Mutating a minibinder against dihydropteroate synthase

The target is dihydropteroate synthase from Candidatus Thermoplasmatota, possibly just one domain of it: MKEKIEEVYVKNLTEARELIASIGCDEKSIDIMAPKALFKVLLIRDVNPIDAIIIKQDMLSVGGEVAIPRDVFWRKEECEILIMGTLRHLSTLVEKLRRHHTSIRRIAELIDSKLEEWAQL

The starting binder has 91 residues: NEPDLSEEDLERLAKAFVSRAQSEAKRLGKEPKLEGIEDAKDAEDLAAKLAAKYSEFKDNPKGLKKIVKIMEKKGYIEIKGGKVKILKKVQ

Predicted starting complex, target first:
């Protein structure tokens, strides 16, 4: 087979941009593509169970994923959730979450703070 | 063992499920559908089919039925002639 696959590790946005540029793509597309090359898994604690369901729906709508407990419909206690996606998924999720009430908006700002941190690396 | 969800929570969930279907369809260039479901006899049937799609919801079909009823009441969906249609944009 003439086609070959090689796994490449992308550590941060700087490496993503350099690797994408090395393909010879349109220079204006590099910043659009780079956030799609970096995948993050975020654990968030003390989440209201109904908020967890809503956050999962918003993340699913943009192509990402959220793990929530099986008992969220009858759980009274706050829970842990695991948000999984590229930086592009997370950026779009933040925009969607900001449209909700205070508790979900706080989560949006926590995620955005991580996105800001990663943008400076 | 079935929790009583407040009407406010049911409305938030109903909006979330329909909005997710609409946004997902727009992203994929498809018709909006609740988890790809085209056919249901009534709200109870739709709720059962939705529960089968989600492991997180399979143990609470009564809660999903209440959510589907809110979707109908708010005019987000229509169940008619065995078909499910999403009627309007919620976000």
């Amino acid at each position: 087979m003439k086609e070959k696959i090689e796994e490449v590790y992308v550590k941060n946005l700087t490496e993503a941009r350099e690797l994408i540029a090395s393909i010879g793509c349109d220079e204006k597309s590099i910043d659009i593509m780079a956030p799609k090359a970096l995948f993050k898994v975020l654990l968030i604690r003390d989440v209201n169970p109904i908020d967890a369901i809503i956050i999962k729906q918003d993340m699913l709508s943009v192509g990402g994923e959220v793990a929530i407990p099986r008992d969220v419909f009858w759980r009274k206690e706050e829970c842990e959730i695991l948000i999984m996606g590229t930086l592009r998924h997370l950026s779009t999720l933040v925009e969607k979450l900001r449209r909700h009430h205070t508790s979900i908006r706080r989560i949006a700002e926590l995620i955005d703070s991580k996105l800001e941190e990663w943008a400076q690396l | 063992n079935e929790p009583d969800l407040s009407e406010e929570d049911l409305e938030r969930l109903a909006k979330a499920f329909v909005s997710r279907a609409q946004s997902e369809a727009k992203r994929l260039g498809k018709e909006p559908k609740l988890e790809g479901i085209e056919d249901a006899k009534d709200a109870e049937d739709l709720a059962a089919k939705l529960a089968a799609k989600y492991s997180e919801f399979k143990d609470n079909p009564k809660g999903l039925k209440k959510i589907v009823k809110i979707m109908e009441k708010k005019g987000y969906i229509e169940i008619k002639g065995g078909k499910v249609k999403i009627l309007k944009k919620v976000q």

Every structure and every change in binding here is computed, not measured.

1. We begin with F17Q+L50I+L64Y+I70K, and in a word, predicted binding is better. In the binder's first helix, F17 rests against target Q57, whereas Q17 hydrogen-bonds to it. In the third helix, L64 only grazes target F73, whereas Y64 lies against that ring and also hydrogen-bonds to Q57. Binder positions 50 and 70 make no lasting contact. The pose shifts, loosening some first-helix contacts but letting binder E2 and D4 bond with target F73, W74 and K76. Polar partners plausibly suit the Q57 amide, though this variant cannot apportion credit. All four mutations carry forward.

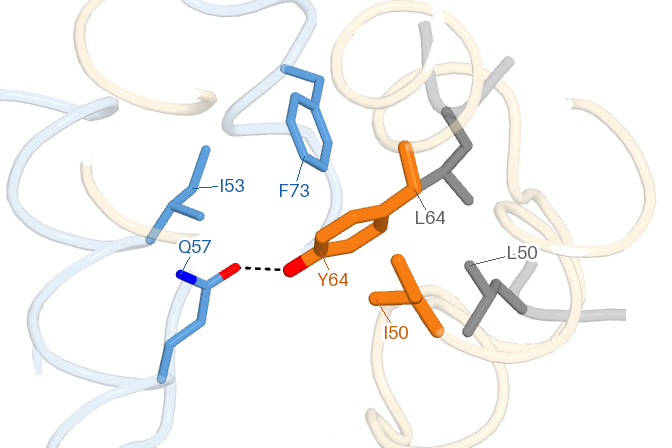
L64Y and L50I near target I53, Q57 and F73, with old side chains gray, new ones orange and target residues blue. The close-ups each come from a single predicted structure, whose polar contacts are dashed; the discussion ignores those that don't recur across predictions.

2. The E2N+R12M+A16R+F57L form is predicted to grip far less tightly than the best design so far. Binder R16 finds new polar partners, including target D58, but M12 cannot keep the salt bridge R12 makes with D51. Binder F57, in a loop, spreads across target I68, V72 and F73, while the smaller leucine reaches only R70. The binder's N-terminal backbone also loses its bonds to F73 and W74. We keep none of this.

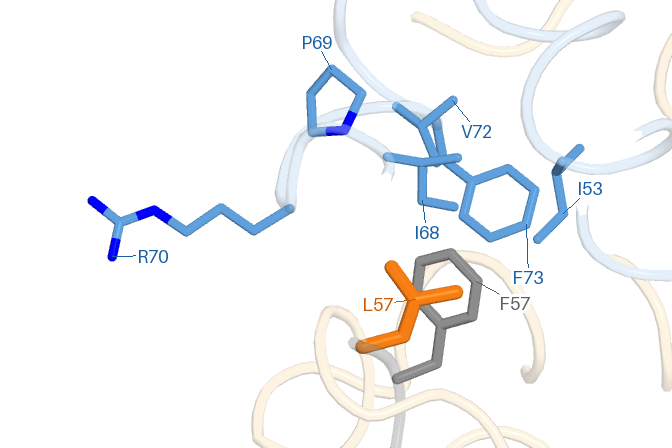
F57L beside target I68, R70, V72 and F73.

3. For predicted binding, D9M is strongly detrimental, so the aspartate stays. Both side chains touch target I50 from the binder's first helix, and you might expect methionine to suit an isoleucine better. The only new feature is that binder R27 comes near target K96, another positive charge. The contacts don't really explain a loss this large.

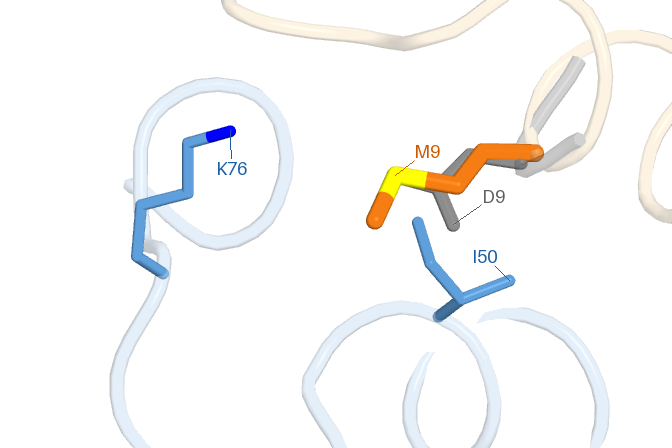
D9M with target I50 and K76.

4. The Y54V variant shows better predicted binding. In this binder loop, tyrosine lies against target K56, Q57 and L60, and valine keeps K56 and Q57. Meanwhile, other binder residues gain: E35 hydrogen-bonds to target Q57, S55 hydrogen-bonds to K56, and F57 reaches R70. My inference is that a compact hydrophobic side chain holds its place while letting its neighbors settle in. This becomes the best design so far.

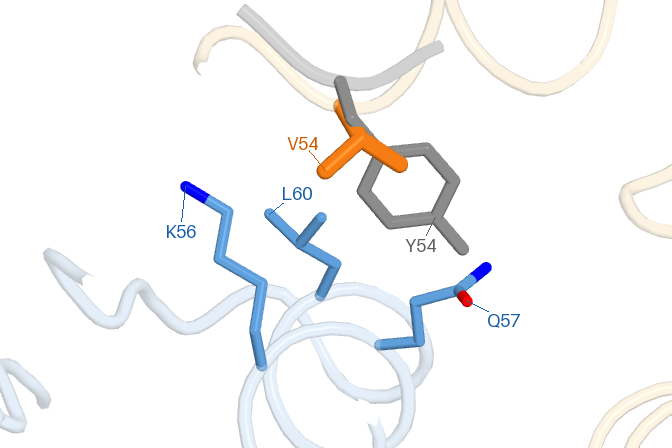
Y54V with target K56, Q57 and L60.

5. If I had to sum up the prediction for E2M+E56D+F57P+I67V, it'd be much worse, and we set it aside. No reliable complex emerges, so we can only look at the old contacts. Binder E56 forms a salt bridge with target K56 and hydrogen-bonds to the I68 backbone, which the shorter aspartate may struggle to reach. Binder F57 and I67 both touch F73, and proline and valine offer less surface to cover it.

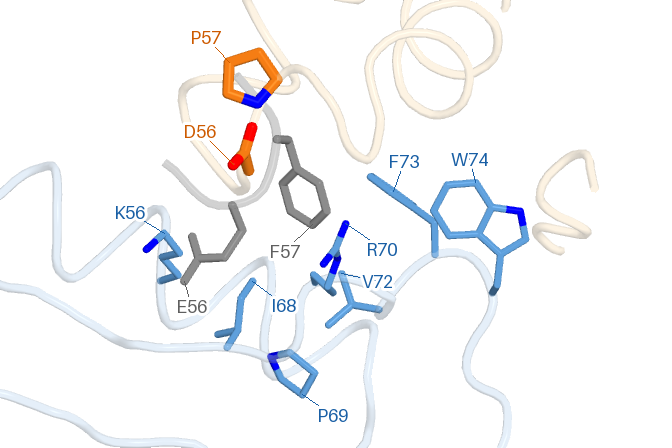
F57P and E56D near target K56, I68, R70, V72 and F73.

6. The R12M+L13Y+I50E+E56Y form is expected to hold the target far less tightly, and it is dropped. Its placement is too uncertain to read. The mutations remove the charges that pair binder R12 with target D51 and binder E56 with target K56. They also put a bulky tyrosine where L13 nestles against target I50, I53 and I54, and a charge at the binder's own position 50. Any of these could contribute.

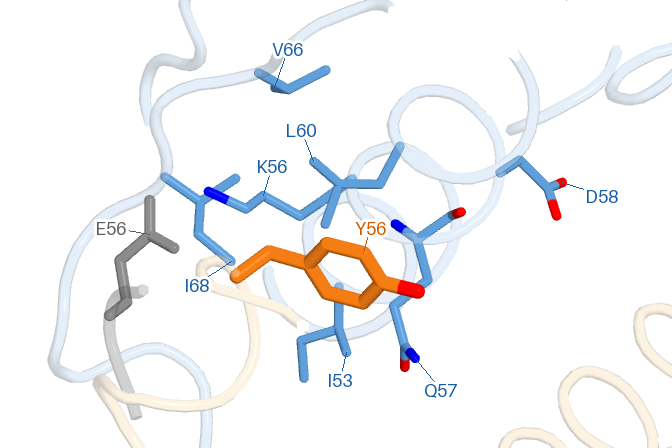
E56Y, laid onto the earlier design's pose, near target K56, Q57 and I68.

7. For binding, L13N+E35L+F57W+K62H is predicted to be very harmful, and we leave it behind. Again there is no trustworthy pose. In the binder, polar N13 replaces a leucine facing isoleucines, L35 cannot make glutamate's hydrogen bond to target Q57, and W57 brings a larger ring to the target loop around V72 and F73. I can't single out a cause.

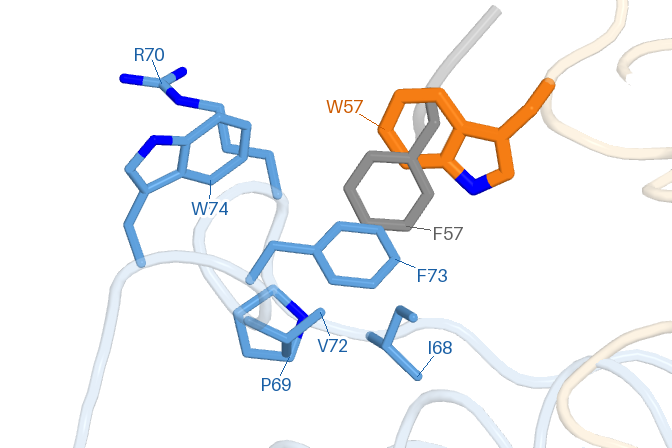
F57W, laid onto the earlier design's pose, near target I68, R70, V72 and F73.

8. The L13F variant shows poorer predicted binding, so leucine stays. Leucine touches target I50, I53 and I54, but phenylalanine keeps only I50. Binder R12 and R20 pick up hydrogen bonds, while the N-terminal backbone loses its bonds to target F73 and W74. This patch seems to care about shape as well as hydrophobicity, with a flexible, branched side chain fitting better than a flat ring.

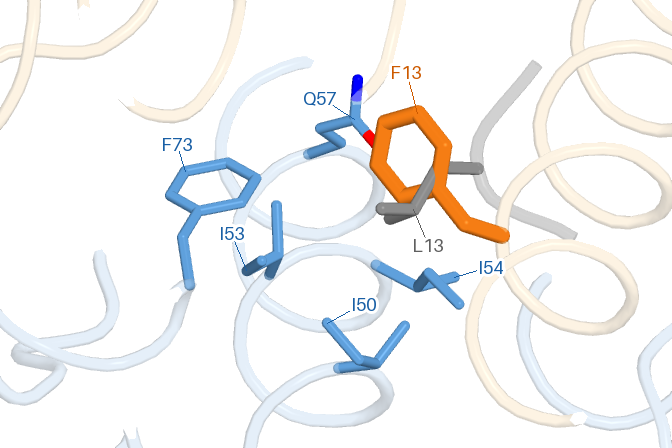
L13F with target I50, I53, I54 and F73.

9. My summary of E2R+P3D+L5V+S55G is a much worse prediction, and it goes no further. Binder P3 lies against target F73 and W74, whereas aspartate merely brushes W74. V5 still touches F73, but the backbone hydrogen bonds from binder positions 1, 2 and 4 disappear. G55 also gives up serine's bond to target K56. The rigid proline may help shape the N-terminus, although it isn't tested alone.

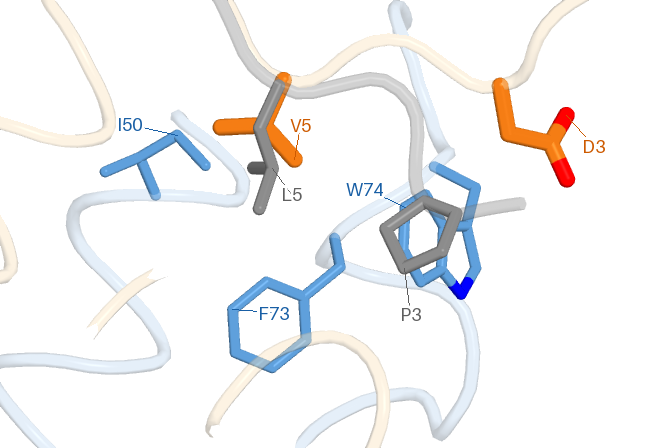
L5V and P3D near target I50, F73 and W74.

10. The I50Y+E56Y+N60Y+K62E form has a far weaker predicted grip, and we discard it. Binder Y56 spreads over target I53, K56, I68, R70 and V72 and hydrogen-bonds to Q57, while Y60 adds F73 to its W74 contact. But the salt bridge to K56 goes, the pose shifts, and the N-terminal backbone bonds break. Touching more of the target apparently doesn't make up for such losses.

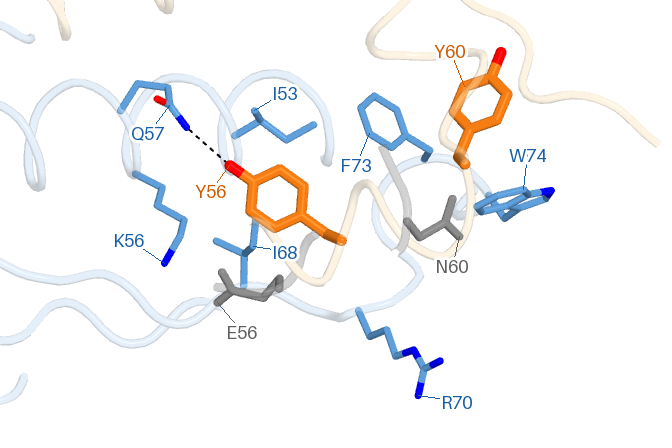
E56Y and N60Y near target I53, K56, Q57, I68, F73 and W74.

11. For modelled binding, E35I is strongly detrimental, so we keep the glutamate. From its binder loop, E35 hydrogen-bonds to target Q57, whereas isoleucine makes no lasting contact. The pose shifts too: the first helix gains contacts with target I54 and Q57, while the N-terminus loses its bonds to F73 and W74. The cost may lie as much in that rearrangement as in the missing bond to Q57.

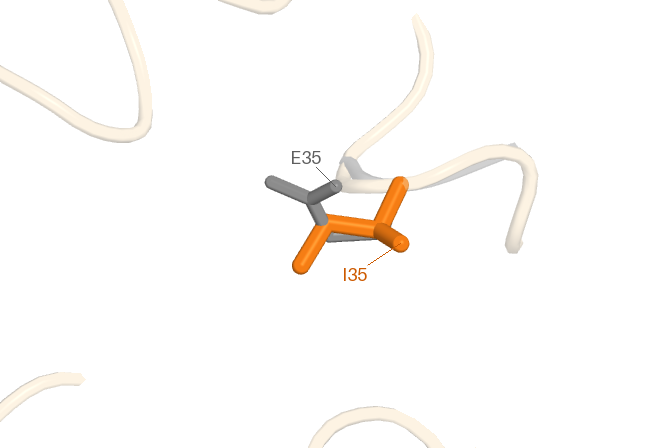
E35I, with the old binder laid onto the new pose and no target residue close enough to draw.

12. The K62R variant shows essentially unchanged predicted binding. Lysine, in the binder's third helix, only skims target W74, and arginine has no persistent contact. That is reasonable for a swap that preserves charge at the edge of the interface. We stay with K62.

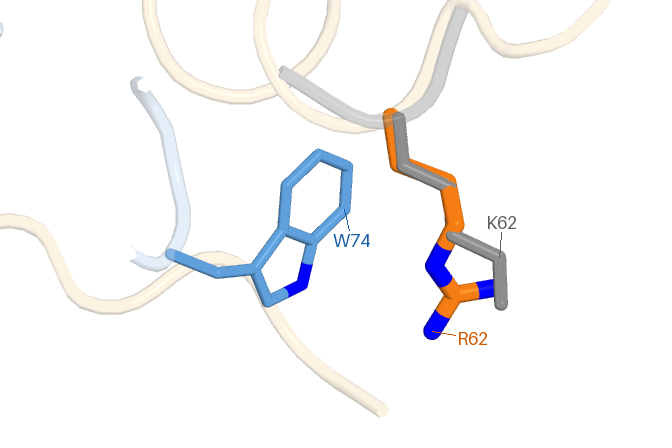
K62R with target W74.

13. If I had to sum up R20N in a word, the prediction would be neutral. Binder R20, in the first helix, touches target Q57 and S61 and forms a salt bridge with D58. Asparagine trades the bridge for hydrogen bonds to S61 and K96, and binder S19 and S23 bond to target R99 and K96. Binder E35 and S55 lose their hydrogen bonds, so neither bond looks indispensable. Gains and losses seem to cancel, and R20 stays.

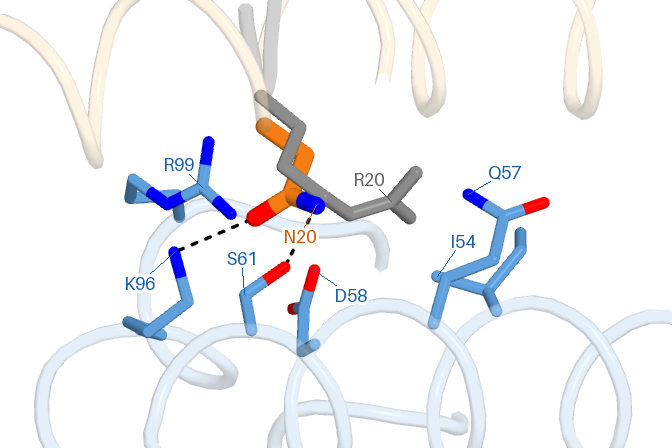
R20N near target Q57, D58, S61, K96 and R99.

14. The D4Q+L5W+R20E+E35F form is predicted to hold on far less tightly, and we pass it over. Binder D4 bonds backbone to backbone with target F73 and forms a salt bridge with K76; glutamine keeps neither, though W5 finds the F73 backbone. E20 pairs with target K96 and R99 but sits close to the negative D58. F35 touches Q57 without hydrogen-bonding to it. The new salt bridges don't rescue the combination.

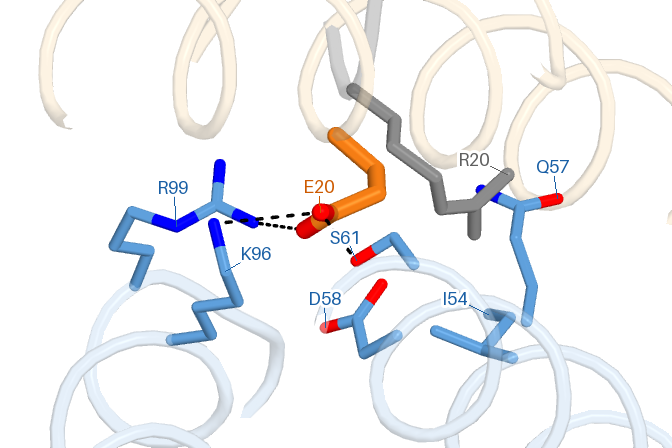
R20E near target D58, S61, K96 and R99.

15. For predicted binding, Q17F is highly detrimental, so glutamine stays. Restoring the binder's original phenylalanine replaces the hydrogen bond to target Q57 with simple contact against I53 and Q57. The pose shifts, the first helix regains contacts it had at the start, and binder E2 and D4 lose their backbone bonds to W74 and F73. This isolates one of our first mutations and suggests that Q17 supports the pose in which the N-terminus engages.

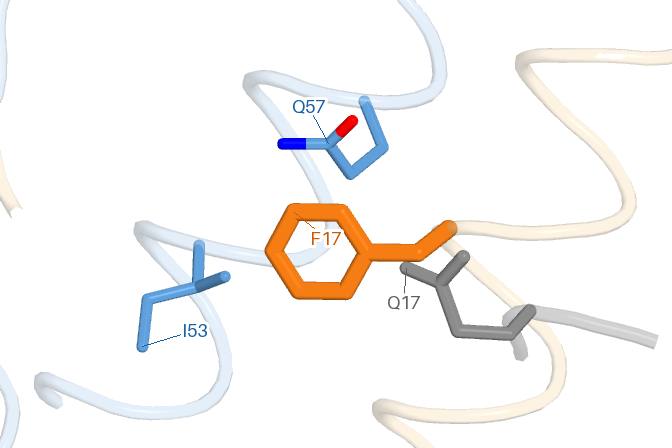
Q17F with target I53 and Q57.

16. The Q17M+R20K+K53R+Y64F variant shows far poorer computed binding and is not kept. Binder M17 still touches target Q57 and F64 still touches F73, but neither can supply the old hydrogen bond to Q57, and E35 loses its bond as well. K20 reaches the Q57 backbone but lacks the bridge to D58. These look like mild substitutions, yet together they strip the Q57 side chain of its polar partners, which may explain the loss.

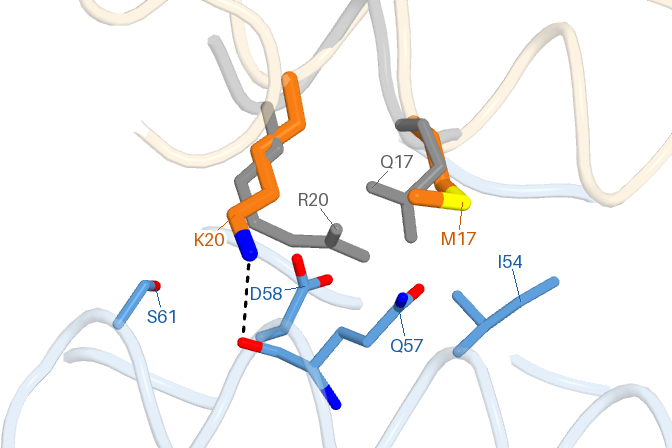
R20K and Q17M near target I54, Q57, D58 and S61.

17. Summing up V54S, I'd call the prediction much worse, and we keep valine. Serine loses valine's contacts with target K56 and Q57. The contacts that binder E35, S55 and F57 gained with Y54V vanish too. So shrinking this position helps only up to a point: tyrosine seems too bulky, and serine too small or too polar.

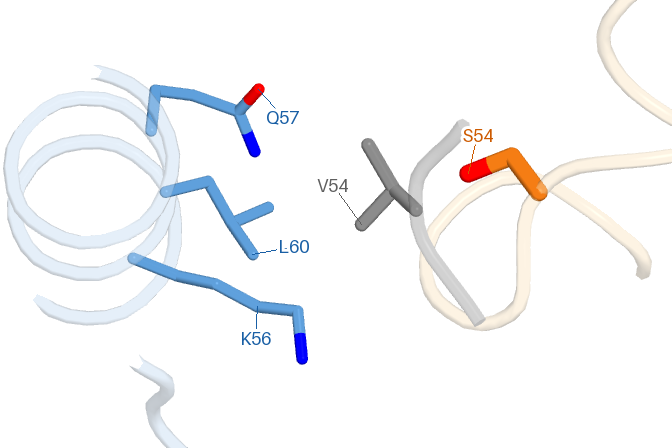
V54S with target K56, Q57 and L60.

18. The E2F+P3S+R20Y+G63E form is expected to grip far less tightly, and it isn't adopted. With no dependable pose, the new contacts are unknown. The binder loses the proline that lies against target F73 and W74, along with the arginine that pairs with D58. It also gains a charged side chain where G63 sits close to F73, and there may be little room for one.

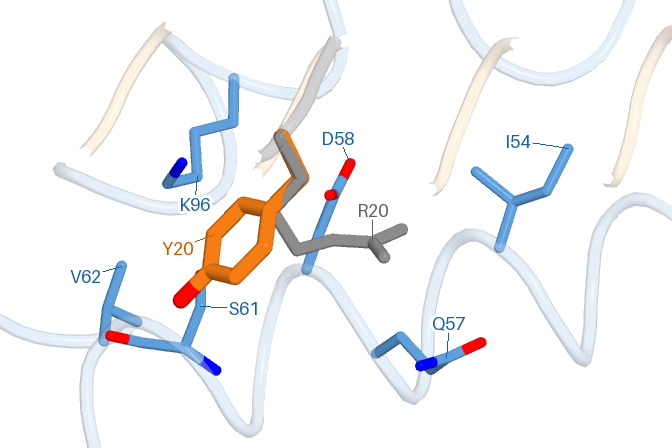
R20Y, laid onto the earlier design's pose, near target Q57, D58, S61 and K96.

The best design overall is variant 4, which carries F17Q+L50I+Y54V+L64Y+I70K. Its modelled interface is confident, and it is predicted to bind far better than the starting binder.

Here is its sequence: NEPDLSEEDLERLAKAQVSRAQSEAKRLGKEPKLEGIEDAKDAEDLAAKIAAKVSEFKDNPKGYKKIVKKMEKKGYIEIKGGKVKILKKVQ

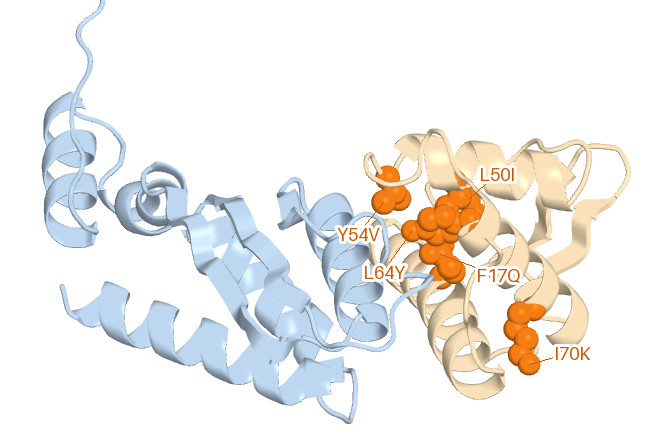
The whole final complex, with the target pale blue, the binder pale orange and the side chains that differ from the start as orange spheres.

So what does this target want? The predictions favor polar partners around target Q57, supplied by binder Q17, E35 and Y64, with the clearest evidence at 17 and 35. They favor moderately sized aliphatic side chains nearby: binder L13 against target I50, I53 and I54, and V54 against K56 and Q57. They also prefer aspartate to methionine at binder position 9, for unclear reasons.

The target loop around F73 and W74 is held by binder P3, L5, F57, N60, Y64 and I67, and by hydrogen bonds from the N-terminal backbone, which many poorer variants lose. Binder D4, R12 and E56 pair with target K76, D51 and K56. Support for these aromatic contacts and charge pairs is less direct, because it comes from combined mutations. Binder position 20 tolerates asparagine, and 62 tolerates arginine.

The predictions argue against aromatic rings at binder positions 13, 17 and 54, isoleucine at 35, serine at 54, and added bulk that gains local contact while the N-terminus lets go of the target.